Side-chain requirements for a minibinder against a Chloroflexota AIG2-like protein

A binder at this site faces a mixed chemical surface, where aliphatic and aromatic side chains lie among arginines, a glutamate and neutral polar groups, spread over helices and loops. The target is a gamma-glutamylcyclotransferase AIG2-like domain-containing protein from Chloroflexota, and the sequence used may be a single domain of it. All structures and binding effects described here are computed, and none is measured.

Target sequence: MADQLPVFIYGTLLRGEPYHDRLAAVAAEIQDAVMPGAVLHNLGPFPMLRPGTGRVVGELVWLHSEVDEMALAELDTIEGVRRALYHRERRPVLLTGCGPLLEAWVYVGSEAIAEQYPVIPNGDWRQR

Starting design, a 64-residue minibinder: SREEKRALVRILRNLARKKGLEGAFRERIDRLQRLVERGASDEEVERVVAQIDNGIRAKAAAQQ

In silico complex, binder last:
Amino acid sequence: MADQLPVFIYGTLLRGEPYHDRLAAVAAEIQDAVMPGAVLHNLGPFPMLRPGTGRVVGELVWLHSEVDEMALAELDTIEGVRRALYHRERRPVLLTGCGPLLEAWVYVGSEAIAEQYPVIPNGDWRQR
Amino acid sequence: SREEKRALVRILRNLARKKGLEGAFRERIDRLQRLVERGASDEEVERVVAQIDNGIRAKAAAQQ
């Protein structure tokens, strides 16, 4: 049985954001979600997520691919050159803010870069 | 996009400056900027960005 984790997105791929169409072509399902234990930094054209004492508002996405390897390869392509400054981790996420915790893939940036840029206080890229 | 690539150049330059390494990496970052402005491929830009980022962090750690 294939075991695909969803991906937590929090930036320019969100519904209503400029690059969402890249994701929409391959997304099977998208639901609102919140990642606890994280903070979001505003780098200008895009955000960077770091572990921390806040929460980040975003979306969980299930891709059409049946296995993680293919889904992650698709996502890496969709992220483009920005992925050079990020790594992928598995982290817990809450559907709609009060559901059970689900494990999800998320792109996380380095502390050295993120600390140079302001935190988005409400953790919500679309409300920045 | 080229706008995103330009942002990566700015991020690396700021990182080098913060670590006191702007002189050591200026030529490499300037070359990356020229690659971006000449329309270098996503793959080439990504590779060079990663090389510069890793280099800055390694050199900063050695100076500690």
């Amino acid at each position: 049985m294939a075991d695909q984790l969803p991906v937590f997105i929090y930036g320019t791929l969100l519904r209503g954001e400029p690059y969402h169409d890249r994701l929409a072509a391959v997304a099977a399902e998208i639901q609102d979600a919140v990642m606890p234990g994280a903070v979001l930094h505003n780098l200008g054209p895009f955000p960077m997520l770091r572990p921390g004492t806040g929460r980040v508002v975003g979306e969980l996405v299930w891709l059409h691919s049946e296995v993680d390897e293919m889904a992650l390869a698709e996502l890496d392509t969709i992220e483009g050159v920005r992925r050079a400054l990020y790594h992928r981790e598995r982290r817990p996420v809450l559907l709609t803010g009060c559901g059970p915790l689900l494990e999800a893939w998320v792109y996380v940036g380095s502390e050295a870069i993120a600390e140079q840029y302001p935190v988005i206080p409400n953790g919500d890229w679309r409300q920045r | 996009s080229r706008e995103e690539k330009r942002a990566l150049v700015r991020i690396l330059r700021n990182l080098a400056r913060k670590k006191g390494l702007e002189g050591a990496f200026r030529e490499r970052i300037d070359r990356l900027q020229r690659l971006v402005e000449r329309g270098a491929s996503d793959e080439e830009v990504e590779r060079v960005v990663a090389q510069i980022d890793n280099g800055i962090r390694a050199k900063a750690a050695a100076q500690q």

The starting design meets the target mainly through helices 1 and 3. Helix 1 runs from target Tyr19 and Arg82, past Phe46 and Ile113, to Glu115 and Gln116, while helix 3 lies along target Val81, Arg83, Ala84 and Leu85. Each trial is made on, and compared with, the current lead, meaning the best design so far. Swaps carry forward only when they improve on it.

Trial 1 makes two swaps in helix 1, Ile11→Val and Lys18→Ile. Binder Ile11 sits among target Leu43, Phe46, Leu85 and Ile113, while Lys18 lies against target Gln116 and forms a salt bridge with Glu115. The predicted effect is strongly negative. The variant cannot be placed reliably on the target. Reduced nonpolar contact and the missing charge may both contribute, but this trial cannot separate them.

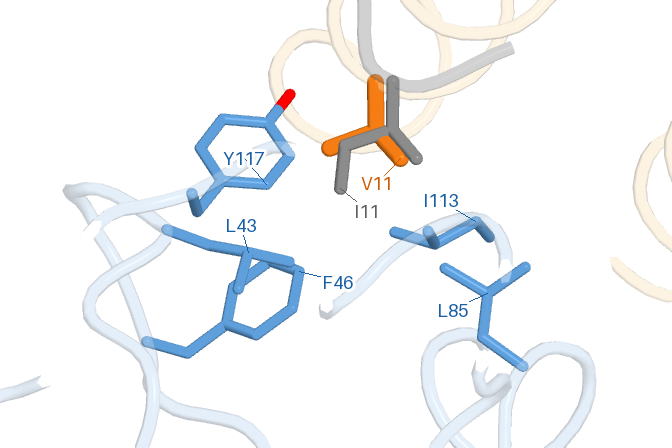
Ile11→Val beside target Leu43, Phe46, Leu85, Ile113 and Tyr117, with the old side chain gray, the new one orange and target residues blue. Only one of the repeated predictions is pictured each time, with dashes for its possible hydrogen bonds; the description keeps to bonds found in a majority of the models.

Trial 2 introduces Leu15→Trp in helix 1, where the leucine rests against target Ala112 and Ile113. Predicted affinity decreases sharply. No dependable binding arrangement emerges, possibly because the indole ring is too bulky to fit against this target helix.

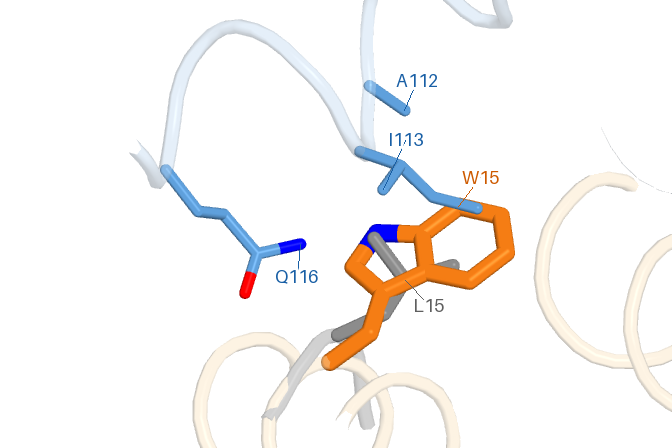
Leu15→Trp with target Ala112, Ile113 and Gln116.

In trial 3, Ile11→Phe puts an aromatic ring at the position facing target Leu43, Phe46, Leu85 and Ile113. The variant underperforms in silico by a wide margin, and its placement is uncertain. Both side chains are hydrophobic, so this patch probably selects for shape as well as nonpolar character.

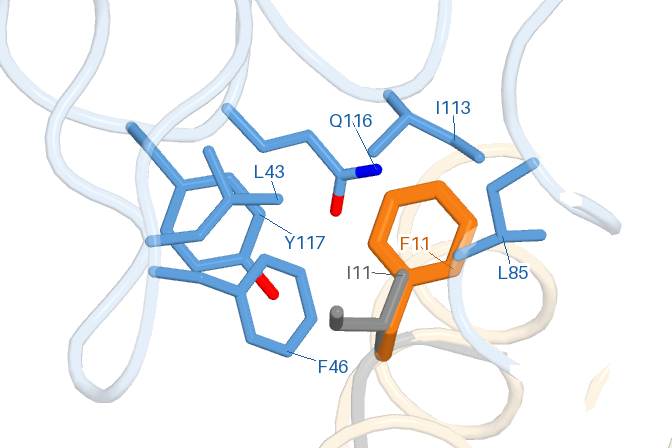
Ile11→Phe, overlaid on the earlier design's pose, among target Leu43, Phe46, Leu85 and Ile113.

Trial 4 makes the swap Glu4→Val near the start of helix 1. The glutamate touches target Tyr19 and forms a salt bridge with target Arg82. The modelled interaction gets stronger, and this variant becomes the current lead. Val4 stays in contact with both residues and also reaches target Phe46. Covering that aromatic surface plausibly repays the loss of an ion pair that has to compete with water.

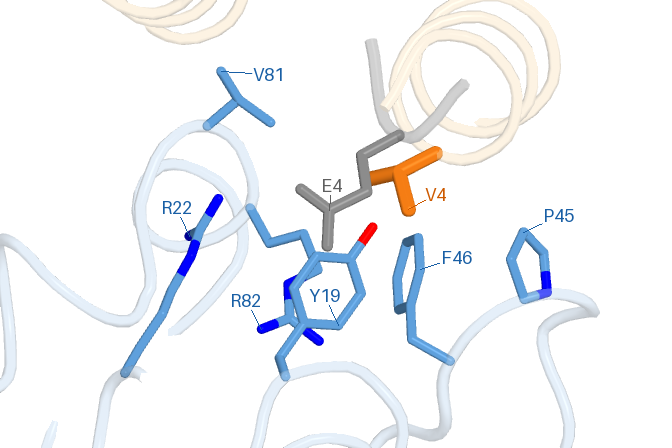
Glu4→Val with target Tyr19, Phe46 and Arg82 among its neighbours.

Trial 5 reverses a charge with Lys18→Glu, at the residue that contacts target Gln116 and pairs with Glu115. Predicted affinity decreases greatly, and the complex is no longer well defined. A likely cause is that attraction to target Glu115 turns into repulsion between carboxylates.

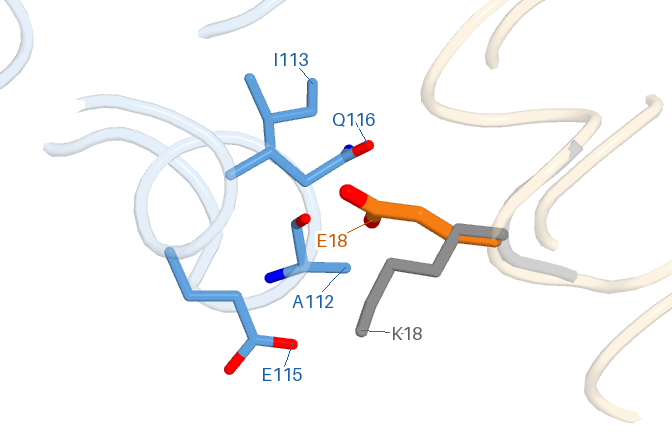
Lys18→Glu, superimposed on the earlier design's pose, near target Ala112, Ile113, Glu115 and Gln116.

Trial 6 applies Lys18→Ile alone, placing an uncharged, branched residue where lysine meets target Glu115 and Gln116. The predicted effect is negative. Ile18 touches only Gln116, and elsewhere binder Asn14 loses its hydrogen bond to target Tyr117 and binder Leu15 parts from target Ala112. The salt bridge may therefore help seat this whole stretch of helix 1.

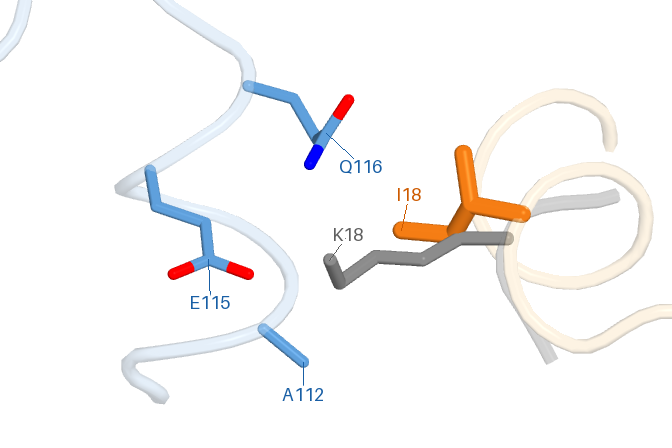
Lys18→Ile opposite target Ala112, Glu115 and Gln116.

Trial 7 changes helix 3 with Arg57→Met. In the current lead, this arginine forms a hydrogen bond with target Ser110. The modelled interaction gets weaker. Met57 only grazes target Ala112, and binder Leu8 loses contact with target Arg82. Methionine's side chain cannot donate a hydrogen bond, which probably accounts for part of the decline.

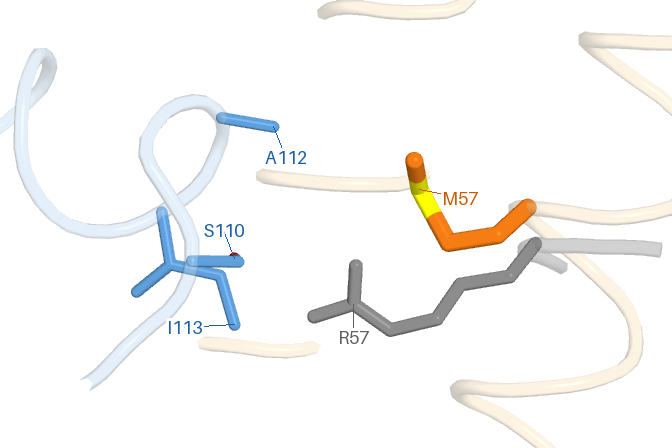
Arg57→Met near target Ser110, Ala112 and Ile113.

In trial 8, Leu8→Gly replaces a helix 1 side chain nestled among target Phe46, Val81, Arg82 and Leu85. A large decrease in predicted affinity follows, with no reliable bound position. Glycine offers no side chain to cover this surface and also tends to destabilize helices, and either effect could be responsible.

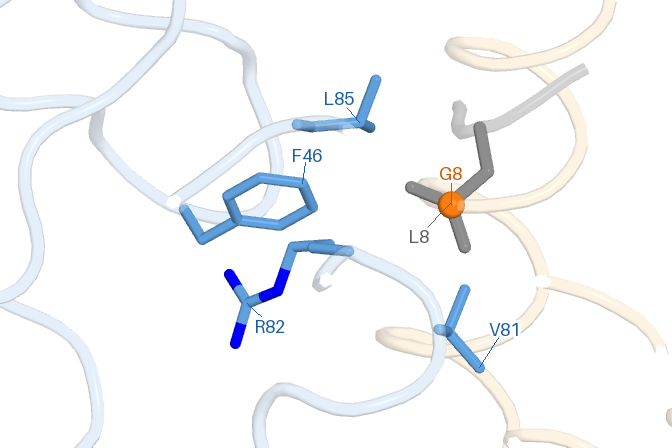
Leu8→Gly with target Phe46, Val81, Arg82 and Leu85.

Trial 9 combines Ile11→Phe and Asn14→Arg in helix 1. In the current lead, Ile11 touches target Tyr117 as well as Leu43, Phe46, Leu85 and Ile113, and Asn14 is hydrogen bonded to the same tyrosine. The pair substantially underperforms in silico, leaving the new contacts unresolved. Phenylalanine alone has a similar effect in trial 3, so little can be inferred about the arginine.

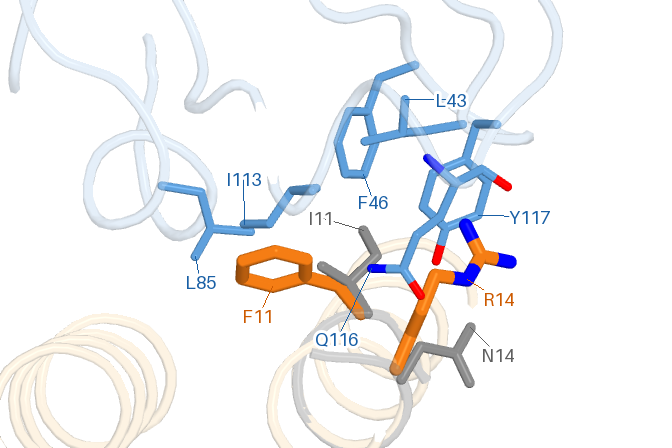
Ile11→Phe and Asn14→Arg, overlaid on the earlier design's pose, near target Leu43, Phe46, Ile113 and Tyr117.

Trial 10, Leu15→Glu, alters the residue resting on target Ala112 and Ile113. The modelled interaction gets much weaker, and the binder has no clear placement. Burying a carboxylate against nonpolar side chains is probably costly. Together with the tryptophan result, this suggests that position 15 needs both moderate size and hydrophobicity.

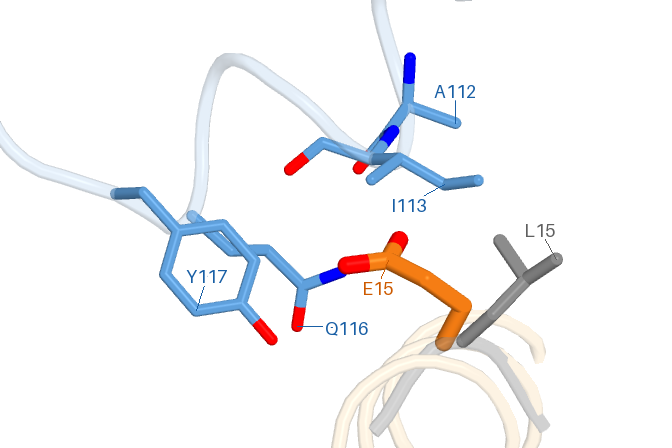
Leu15→Glu, superimposed on the earlier design's pose, beside target Ala112, Ile113, Gln116 and Tyr117.

Trial 11 introduces Lys19→Leu in helix 1, where the lysine just brushes target Ala112. Predicted affinity decreases. Leu19 makes no consistent contact with the target. It may leave nonpolar surface exposed to water, but so small a change in contacts does not explain the result.

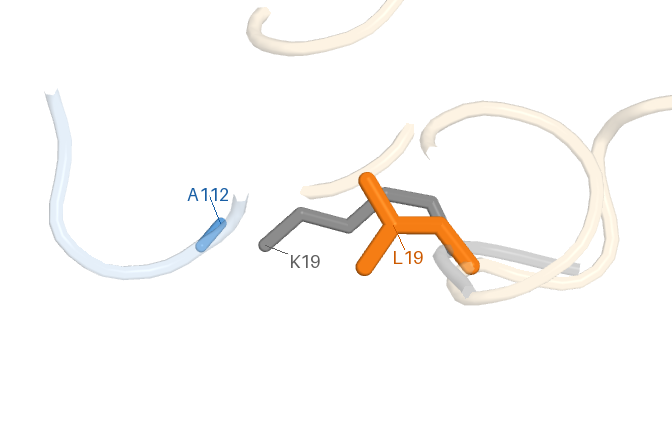
Lys19→Leu and target Ala112.

Trial 12 pairs Asn14→Glu with Lys19→Gln, changing the hydrogen-bond partner of target Tyr117 and the residue at the edge of target Ala112. The predicted effect is markedly negative, and the bound geometry is uncertain. Disturbing the hydrogen bond could matter, as could a more negative helix near target Glu115, but neither swap is isolated.

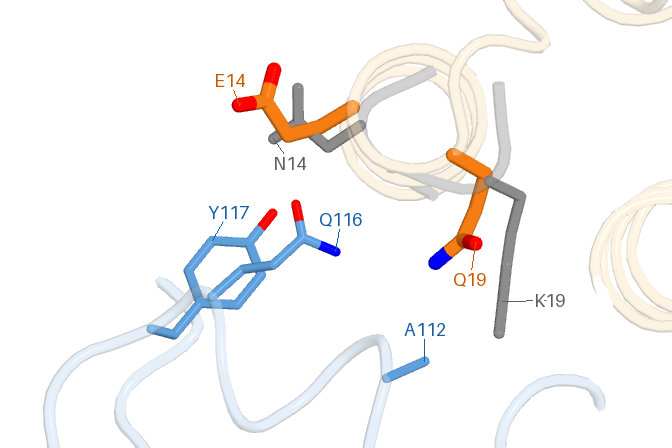
Asn14→Glu and Lys19→Gln with target Ala112, Gln116 and Tyr117.

Trial 13 makes the helix 1 swaps Leu8→Ile and Leu12→Asn. Leu8 contacts target Phe46, Val81, Arg82 and Leu85, whereas Leu12 only skims Leu85. This variant underperforms in silico. Asn12 remains marginal, and Ile8 keeps the other partners but loses target Leu85, as do binder Val49 and Asp53. Altered branching at position 8 or polarity at position 12 may shift how the two helices sit around that leucine.

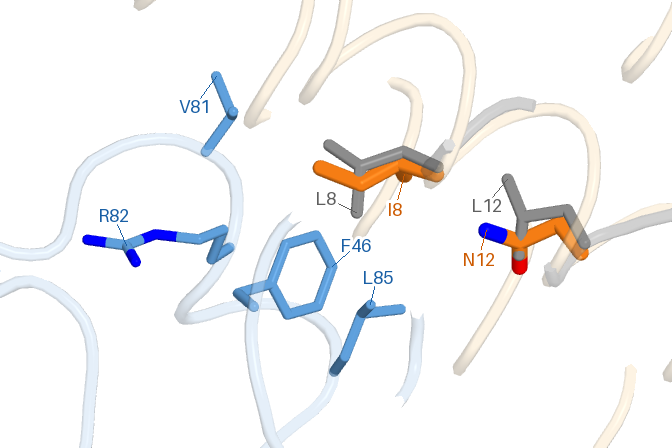
Leu8→Ile and Leu12→Asn near target Phe46, Val81, Arg82 and Leu85.

In trial 14, Arg10→Leu accompanies Leu15→Asp in helix 1. Arg10 has a glancing contact with target Tyr117, and Leu15 covers target Ala112 and Ile113. Predicted affinity decreases steeply, with no trustworthy model of the complex. The result resembles that of glutamate at position 15 and again suggests a penalty for burying charge, although Leu10 may contribute.

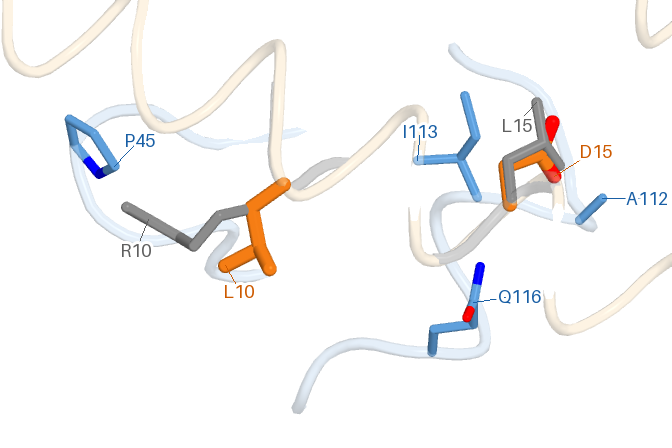
Leu15→Asp and Arg10→Leu, overlaid on the earlier design's pose, with target Pro45, Ala112, Ile113 and Gln116.

Trial 15 combines Arg10→Ser, at the fringe of target Tyr117, with Lys18→Arg, which keeps a positive charge at the position touching target Glu115 and Gln116. The modelled interaction gets far weaker. Ser10 has no persistent target contact, and Arg18 touches Gln116 without forming the salt bridge. Positive charge alone thus appears insufficient to pair with Glu115, though the swap at position 10 may share responsibility for the outcome.

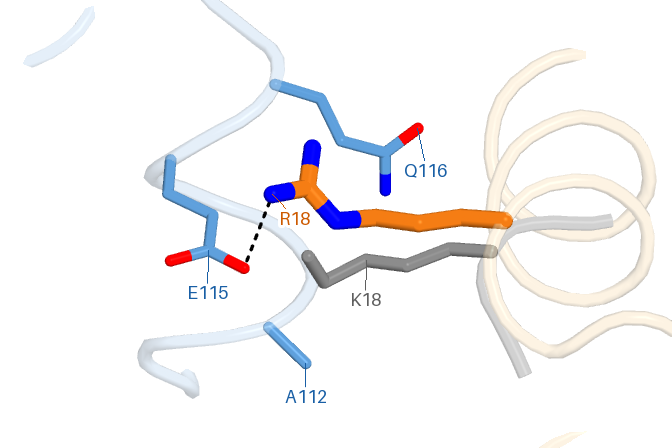
Lys18→Arg beside target Ala112, Glu115 and Gln116.

Trial 16 introduces Asp53→Tyr in helix 3, where the aspartate lies against target Leu85. Predicted affinity increases greatly, and the variant, which retains Val4, becomes the current lead. Tyr53 spans target Ala84, Leu85 and Ile113 and forms a hydrogen bond with Ser110. The ring probably suits this nonpolar surface better than a carboxylate, while its hydroxyl can reach the polar rim. Other contacts adjust: binder Glu46 trades packing against target Arg83 for Gly80, Val4 leaves target Arg82, and Ile11 leaves target Leu85.

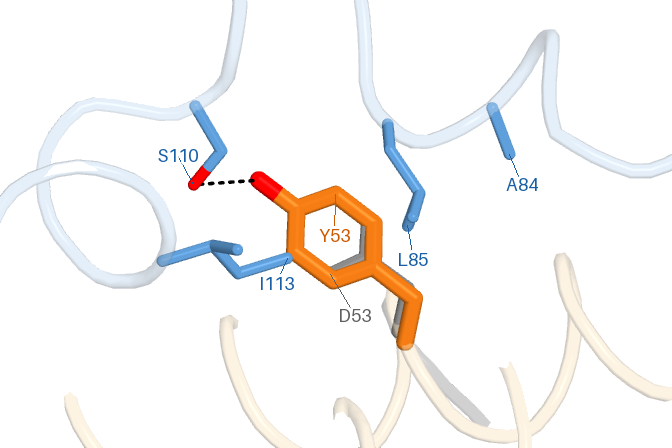
Asp53→Tyr with target Ala84, Leu85, Ser110 and Ile113.

Trial 17 makes the swaps Ser1→Glu and Lys19→Tyr. Ser1, in the binder's N-terminal loop, is hydrogen bonded to target Tyr19, and binder Lys19 lightly contacts target Ala112. The predicted effect is positive, and both swaps join the current lead. Glu1 engages target Tyr19 through a backbone hydrogen bond, and the binder's new Tyr19 settles against target Ala112. Binder Lys18 also reaches Ala112, and Asn14 gains a backbone hydrogen bond with target Gln116. The broad ring may seat this end of helix 1 in a way that leucine does not, but neither swap can be credited separately.

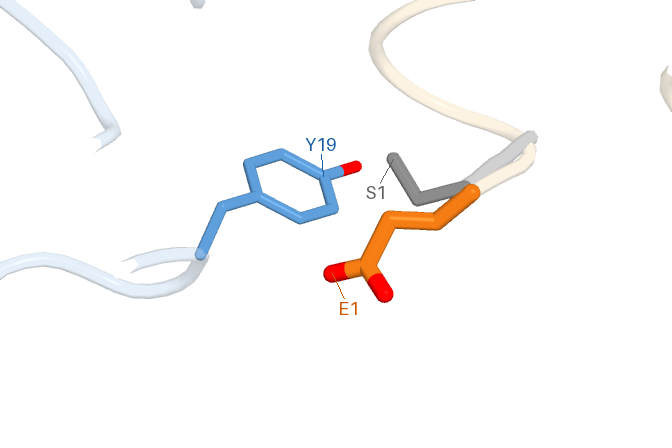
Ser1→Glu beside target Tyr19.

Trial 18 pairs Lys18→Tyr with Ala50→Leu. Lys18 now touches target Ala112 and Gln116 while pairing with Glu115, and Ala50 in helix 3 scarcely reaches target Ala84. The variant underperforms heavily in silico. Tyr18 contacts the same partners, with a hydrogen bond to Glu115 replacing the salt bridge, and Leu50 rests on Ala84. However, binder Asn14 loses its backbone hydrogen bond with target Gln116, Glu46 loses target Gly80, and Tyr53 loses target Ala84. The missing ion pair, crowding of Tyr53 by Leu50, or both may outweigh the new contacts.

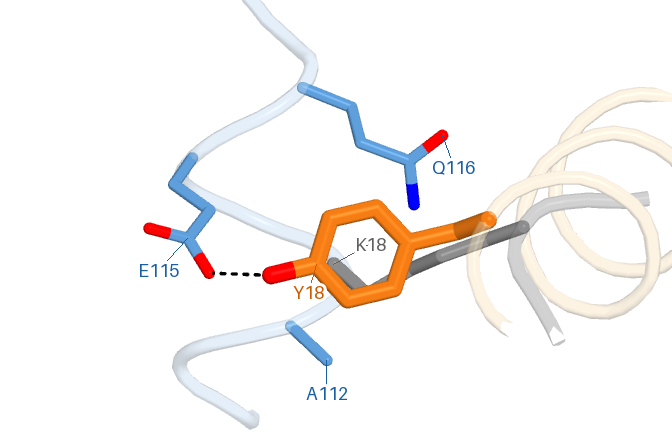
Lys18→Tyr facing target Ala112, Glu115 and Gln116.

The best design overall comes from trial 17 and carries Ser1→Glu, Glu4→Val, Lys19→Tyr and Asp53→Tyr. It far outperforms the starting design in silico, and its interface is predicted with confidence.

Final sequence: EREVKRALVRILRNLARKYGLEGAFRERIDRLQRLVERGASDEEVERVVAQIYNGIRAKAAAQQ

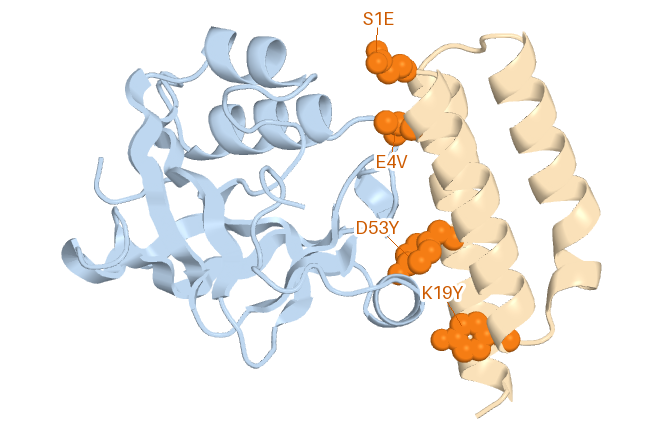
The whole final complex, with the target pale blue, the binder pale orange and the side chains that differ from the start shown as orange spheres.

The predictions favor an aliphatic stripe along binder helix 1: Val4 against target Tyr19 and Phe46, Leu8 against Phe46, Val81 and Arg82, Ile11 against Leu43, Phe46 and Ile113, and Leu15 against Ala112 and Ile113. On helix 3 they favor tyrosine at position 53, which joins nonpolar contact around target Leu85 to a hydrogen bond with Ser110. Around this core, they support keeping binder Lys18 for its salt bridge with target Glu115, and arginine over methionine at position 57. Binder Asn14, which bonds to target Gln116 and Tyr117, also appears useful, as does the combination of binder Glu1 and Tyr19, although this evidence comes from paired swaps.

The predictions disfavor glycine at position 8, phenylalanine at 11, tryptophan or an acidic residue at 15, leucine at 19, and replacements at 18 that give up the salt bridge. Added hydrophobicity is not enough by itself. In these models, the target prefers nonpolar side chains sized to fit its surface, bordered by polar groups that reach specific partners.